# Editing a nanobody against a DUF2313 protein

A tryptophan on one of the target's helices is the landmark of this site, touched by all three binding loops (CDRs) of the starting nanobody. The target is a DUF2313 domain-containing protein from Eubacteriales, possibly just one domain of it.

Target sequence: MQYNGMTPPFELISFEDMKKKQAEQYFVWYIDTIEQRIQNLEKYINLTGTRMVLDKTPNSLIELWDWFSNHIEVCTKDEQELMLELTMRPDWIKAHIMSDRRKLSLNTIMIAVDISAYFGEVFIKNNPNIYWGYLSKPKKLHGVNRPRLLGFAGDMSVYPYGRVEMCIWKTIETVDNMHLFNMYQVCLKMI

Starting binder: QVQLQESGGGLVQAGGSLRLSCAASGRTFSKYAIGWFRQAPGKEREFVATVSGDGSSTVYADFVKGRFTLSRDNAKNMVYLQMNSLKPEDTAVYYCGAIDWRFFYLDPSDYEYWGQGTQVTVSS

Folding the sequences together gives this model.
Amino acid sequence: MQYNGMTPPFELISFEDMKKKQAEQYFVWYIDTIEQRIQNLEKYINLTGTRMVLDKTPNSLIELWDWFSNHIEVCTKDEQELMLELTMRPDWIKAHIMSDRRKLSLNTIMIAVDISAYFGEVFIKNNPNIYWGYLSKPKKLHGVNRPRLLGFAGDMSVYPYGRVEMCIWKTIETVDNMHLFNMYQVCLKMI
Amino acid sequence: QVQLQESGGGLVQAGGSLRLSCAASGRTFSKYAIGWFRQAPGKEREFVATVSGDGSSTVYADFVKGRFTLSRDNAKNMVYLQMNSLKPEDTAVYYCGAIDWRFFYLDPSDYEYWGQGTQVTVSS
């Protein structure tokens, strides 16, 4: 069953290339759609036969990840993707890239994006000084111009999709319904 | 999961040396790059140095100017930051962080695991 990810009603360019107005436009749209993303995610999970209530408690992350662990789909990088990655990454990573051509399917990514919106909402509901924002610099920042959690100690921030993606790769290695909850606890230490 | 613990901080005179250690526990330490970061009071956490999972590649911040040397011993799950010719402006809490090879970035916000930090104080 295909997951219907949300797409903006305006042109979306590469996040690294966004100007201030484009990043702001995307951010406003993202914030305005968070609740719909959570409702879409909850509805989709229930249609798969799992009763789920996304109540924004930290414990809900355990049940969510238990469900998601069985819906992760992996596919293979094509030659163009592989060659691009080899030119963009440091030399010591090349052996890893050549031996592991796996990538996440689009369907998995679209679910993970909405899980990351939910993760952010769980965090904010339970930690009032944390808020949504975005960072435009440095340009090589993972998740540059993408919505992220701000308000951490030392001007640290958390890119929720990046954290969810880390949990996905951990799950591919070793299944554990605690991965996302443990990531929540890891991020709490950064407050 | 990876757990990190820094040690080796302390009080030192300007021009002196310290060796910081980052001890790691957990599976597959060698697939993590280990970075050192520092944070002075009222300042952002800033990059100092990072070493690749296999130890073959090291990146240093410009301000170290060859004063610091980063090394790793995967057999012992240790990373060492040798800090020479210390200056009062090197005074900070030093943190080690870990990031999976898939996500090798120099920004502190991208690092997944952190130690609790070790204080370095350089007196003039």

That tryptophan is W92. Numbering runs sequentially along each chain, without an antibody scheme. All structures and binding outcomes here come from computation, not experiment. Each step edits the template, meaning the best binder so far.

Step 1. Y105F removes the hydroxyl from a CDR3 tyrosine resting against target H142. According to the prediction, the binder becomes worse at holding the target. The phenylalanine still meets H142, but packing elsewhere against target D155, M156 and S157 is lost. The position may prefer a polar group.

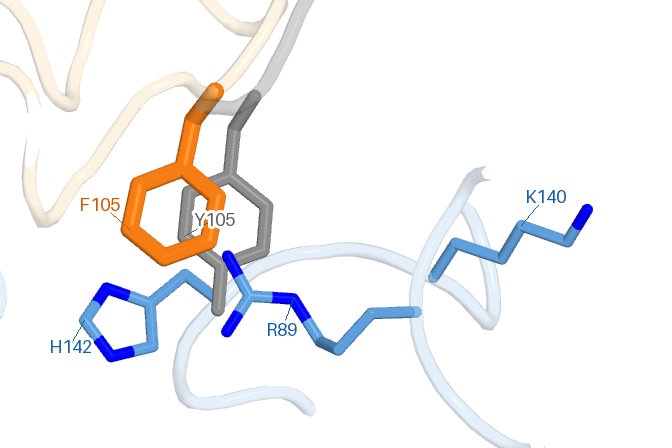
Y105F near target R89, K140 and H142, with the old side chain gray, the new one orange and target residues blue. Only one of the repeated predictions is pictured each time, with dashes for its possible hydrogen bonds; the text goes by what most predictions agree on, which may be fewer bonds.

Step 2. S109N replaces a CDR3 serine that hydrogen-bonds to target S157 and, through its own backbone, to R163. In silico, affinity improves, and this becomes the template. Asparagine keeps the bonds to S157's side chain and backbone, binder E112 takes over the R163 bond, and framework Q39 bonds to target G154. Binder E44 also leaves the like-charged target D155, so the gain may reflect better overall seating.

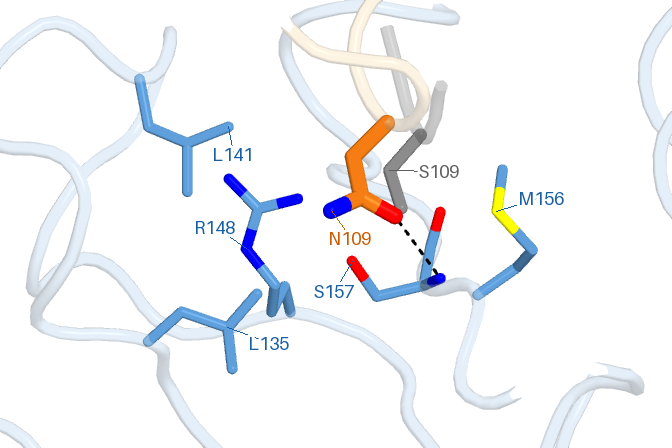
S109N among target L141, R148, M156 and S157.

Step 3. S56G trims a CDR2 serine that only grazes target W92. In predicted binding, the variant matches the template, which stays. Glycine makes no lasting contact, suggesting there was little to lose.

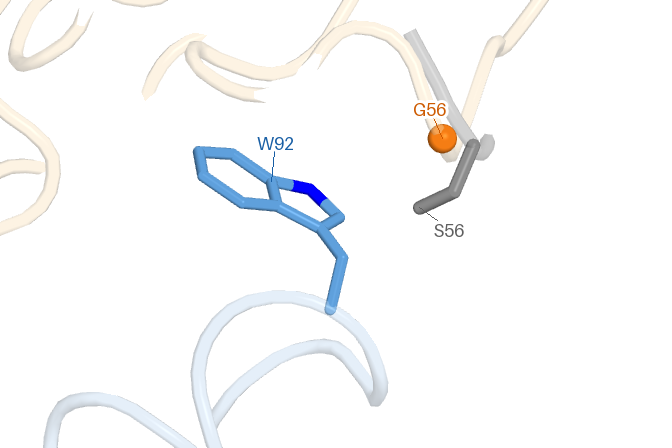
S56G beside target W92.

Step 4. Y111G removes a CDR3 ring from a residue whose backbone bonds to target R163. Modelled binding goes down sharply. The backbone bond survives, so the contacts don't explain the drop. Perhaps the tyrosine braces the loop, while glycine leaves it too flexible.

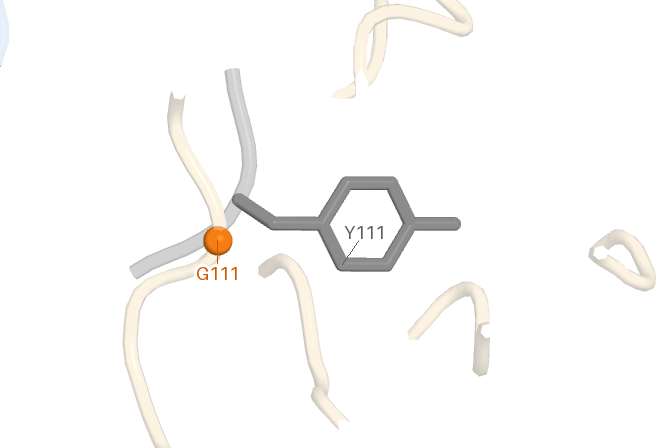
Y111G, with no target residue near enough to draw.

Step 5. R102Y replaces a CDR3 arginine that forms a salt bridge with target D100, leans on W169, bonds through its backbone to R89 and sits near the target's own R102. For predicted binding, the edit is neutral, and it is not kept. Tyrosine trades those contacts for target H96, while binder W101 loses target R89 and W92. Relief of charge repulsion and new packing by binder I99 and F103 may offset the losses.

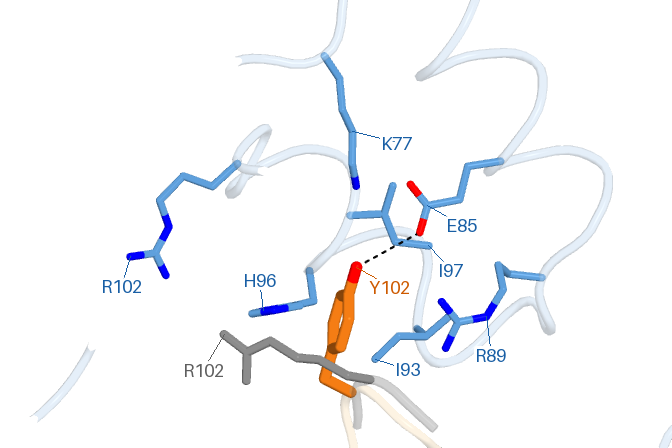
Binder R102Y near target R89, H96 and R102.

Step 6. Y113Q changes a CDR3 tyrosine that hydrogen-bonds to target K170 and lies against V186. Following this edit, the target is expected to be bound less well than by the template. Glutamine loses K170 and only brushes V186, probably lacking the ring's reach and surface.

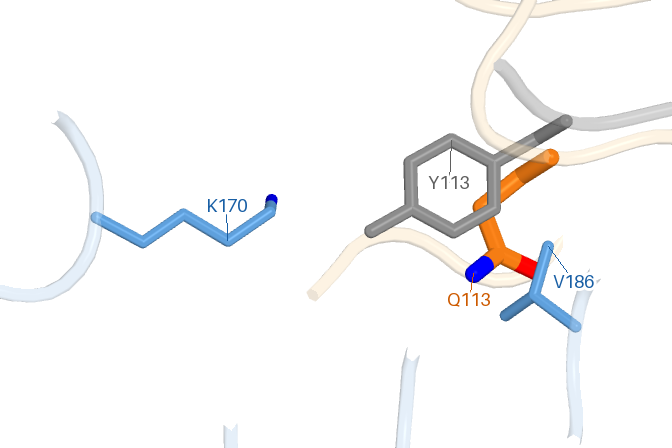
Y113Q beside target K170 and V186.

Step 7. N109I puts a hydrophobic side chain where the CDR3 asparagine bonds to target S157. The prediction is a weaker hold on the target. Isoleucine reaches target L141, but the S157 bonds vanish, as does binder Q39's bond to G154. The greasy contact apparently cannot replace the bonds that both serine and asparagine make.

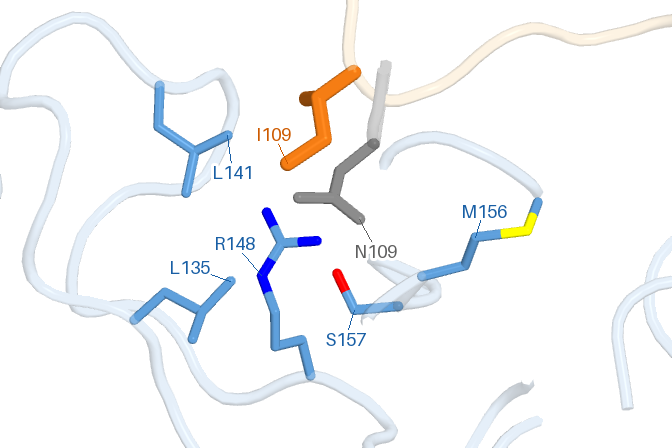
N109I among target L135, L141 and S157.

Step 8. W101F shrinks a CDR3 tryptophan that nestles against target W92, I93 and H96, its backbone bonded to R89. Computed affinity declines relative to the template. Phenylalanine retains only H96, suggesting that it takes the larger ring system to span this patch.

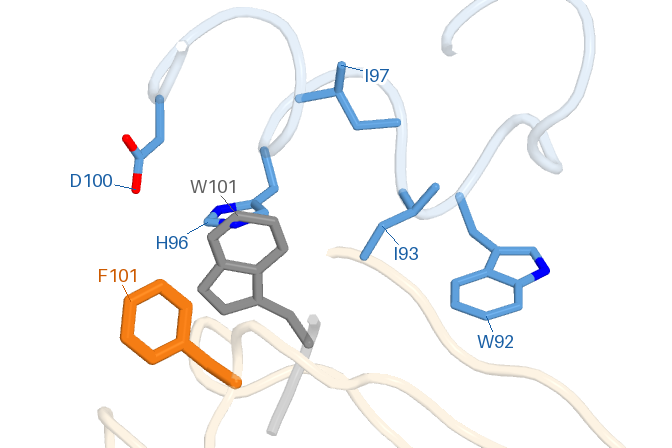
W101F facing target W92, I93 and H96.

Step 9. S52A takes the hydroxyl off a CDR2 serine touching target W92. The variant stands level with the template in predicted binding and is not adopted. Alanine has no consistent contact, so this small touch seems dispensable.

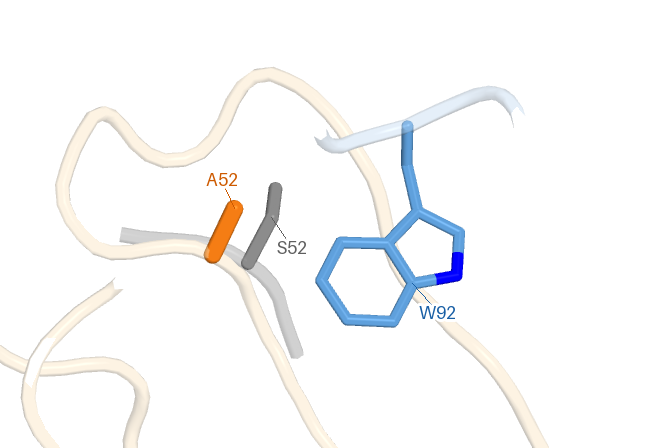
S52A next to target W92.

Step 10. F103Y adds a hydroxyl to a CDR3 phenylalanine that lies against target E165 and M166, with a backbone bond to R89. Predicted binding stays put, and so does the template. Tyrosine keeps M166, meets target H142 and hydrogen-bonds to E165, but loses R89, in what looks like an even trade.

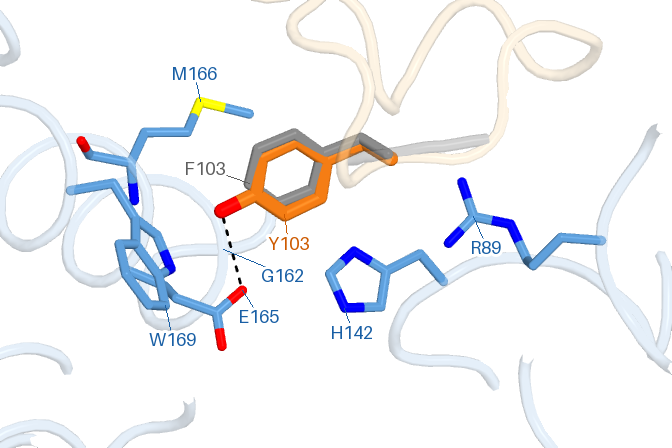
F103Y among target H142, E165, M166 and W169.

Step 11. P108L replaces a CDR3 proline sitting on target M156. For modelled binding, the edit is detrimental. Leucine still touches M156, and other CDR3 residues gain contacts with target H142, so lost contacts are no explanation. Proline's rigid backbone may help set the loop's shape.

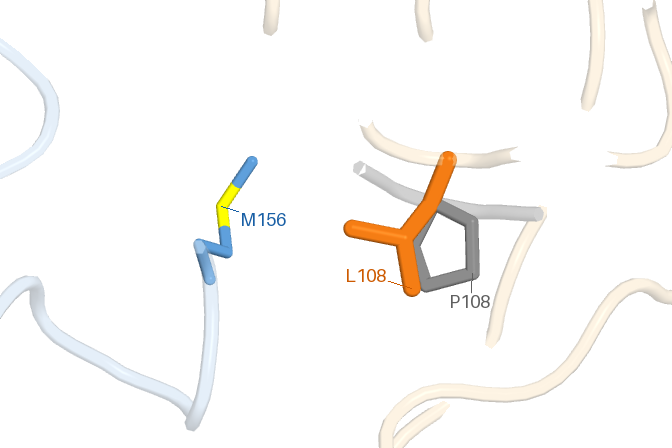
P108L beside target M156.

Step 12. D54S removes a negative charge from a CDR2 position with no lasting target contact. Following this edit, the target is predicted to be bound better, and the variant becomes the template. Serine makes no lasting contact either, leaving the cause unclear, though charge or loop shape could be involved.

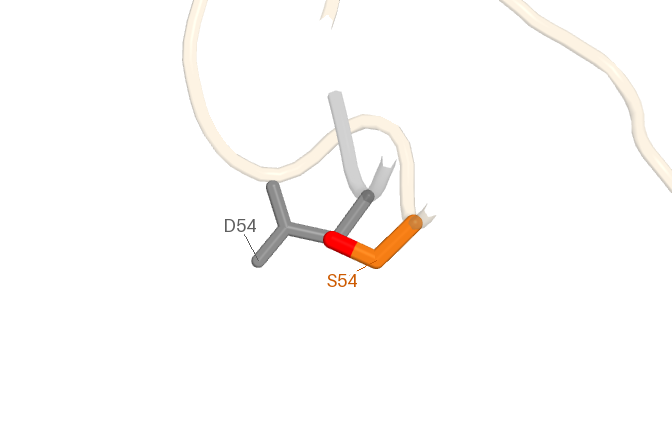
D54S, with no target residue in drawing range.

Step 13. S57G strips the side chain from a CDR2 serine resting on target W92. According to the prediction, the binder holds the target no better or worse, and serine stays. Glycine only skims W92, while binder W101 exchanges W92 for target I97. As at position 52, the serine's contact appears to matter little alone.

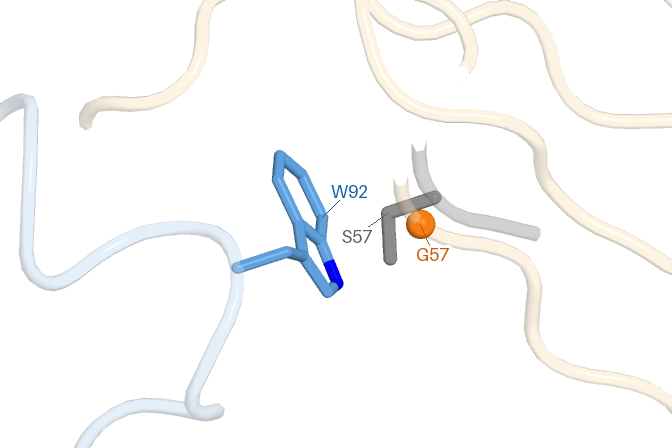
S57G next to target W92.

Step 14. R102Y returns, now on the template carrying D54S, where the arginine still engages target D100, W169 and R89 near target R102. In silico, affinity declines. Tyrosine meets target H96 and W169, but the binder shifts: its S52 and S57 leave W92, and its own D100 pairs with target K170 while approaching the like-charged E173. Taken with step 5, this suggests that making up for the lost salt bridge depends on the surrounding sequence and pose.

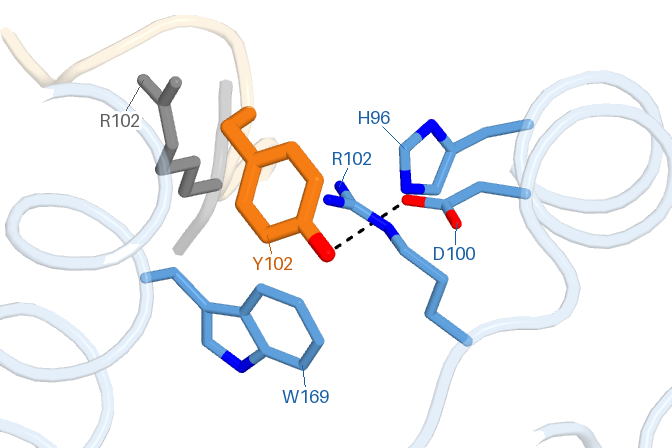
Binder R102Y near target H96, D100, R102 and W169, with the old binder laid onto the new pose.

Step 15. K31N replaces a CDR1 lysine that forms a salt bridge with target E173. The variant underperforms the template in predicted binding. Short, neutral asparagine hardly reaches E173, making the lost charge pair the likely cause.

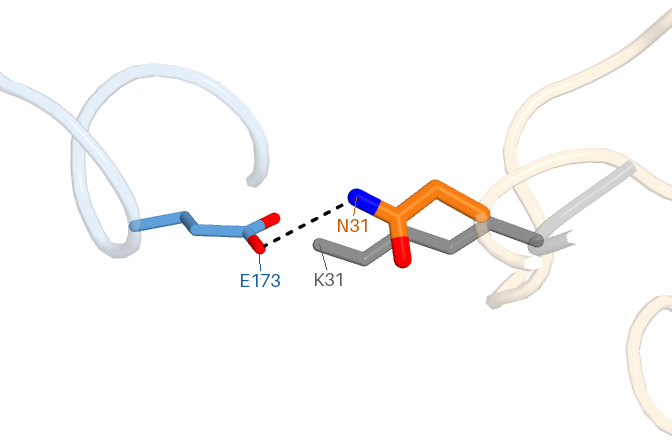
K31N opposite target E173.

Step 16. Y113G removes the CDR3 side chain that engages target K170 and V186. Computed binding goes down. Glycine holds neither partner, and packing on target G154, W92 and P138 thins elsewhere, although binder D110 gains H142. As with glutamine, the binder seems to miss the tyrosine's combination of ring and hydroxyl.

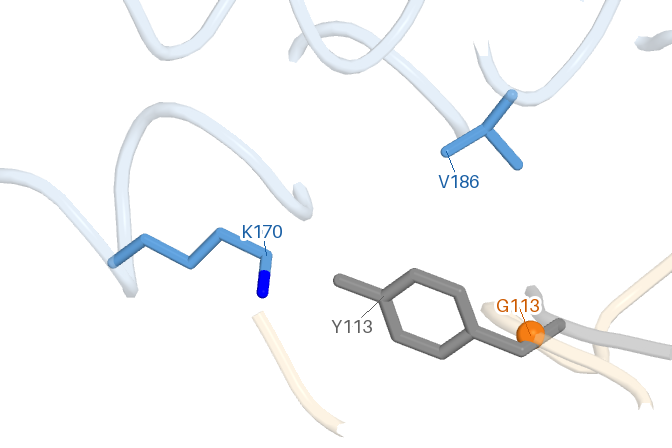
Y113G beside target K170 and V186.

Step 17. Y105S shrinks a CDR3 tyrosine that, in this template, has no persistent target contact. For predicted binding, the edit is beneficial, and it joins the template. Serine has no persistent contact either, and binder W101 loses a touch on target D100, so the contacts don't account for the gain. Alongside Y105F, it hints that polarity suits this position and the ring is unnecessary.

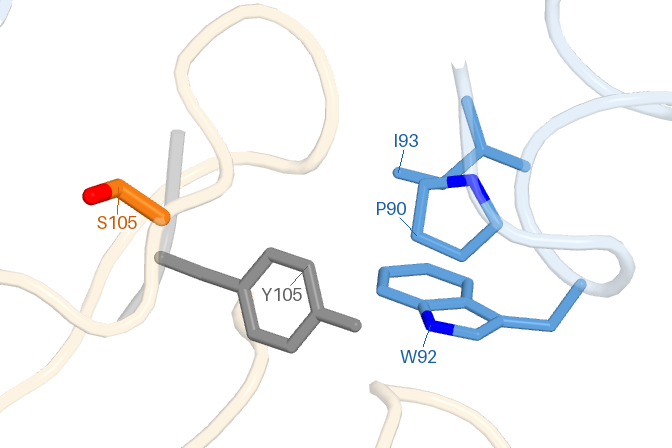
Y105S near target P90, W92 and I93.

The best design carries S109N, D54S and Y105S. It is predicted to bind far better than the start, with a confidently modelled interface.

Final binder: QVQLQESGGGLVQAGGSLRLSCAASGRTFSKYAIGWFRQAPGKEREFVATVSGSGSSTVYADFVKGRFTLSRDNAKNMVYLQMNSLKPEDTAVYYCGAIDWRFFSLDPNDYEYWGQGTQVTVSS

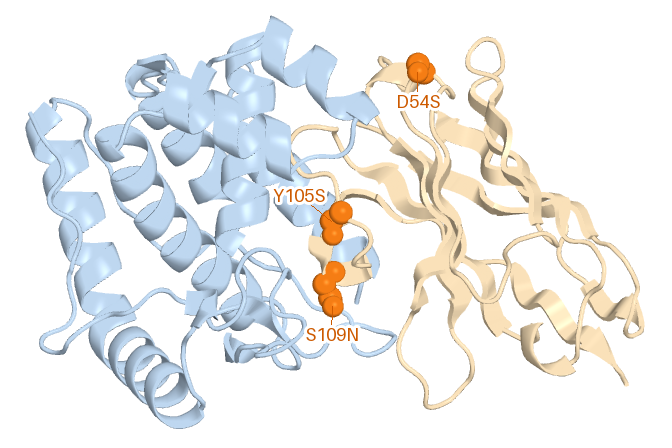
The final complex, with the target pale blue, the binder pale orange and side chains that differ from the start as orange spheres.

So what does this target want? The predictions favor an interface carried by CDR3, with tryptophan at binder position 101 spanning target W92, I93 and H96, and either phenylalanine or tyrosine at 103 against target M166. They favor asparagine at 109 for bonding to target S157, tyrosine at 113 for target K170 and V186, and lysine at CDR1 position 31 opposite target E173. Arginine is the safer choice at 102. Binder F104, E112 and framework Q39, R45 and W114 also make contact, though no edit tests them.

Where the binder makes no lasting contact, at 54 and 105, the predictions favor serine, while the serines at 52, 56 and 57 each tolerate trimming. They argue against a hydrophobic side chain at 105 or 109, a smaller ring at 101, and giving up P108 or Y111, which may matter more for shaping the loop than for touching the target.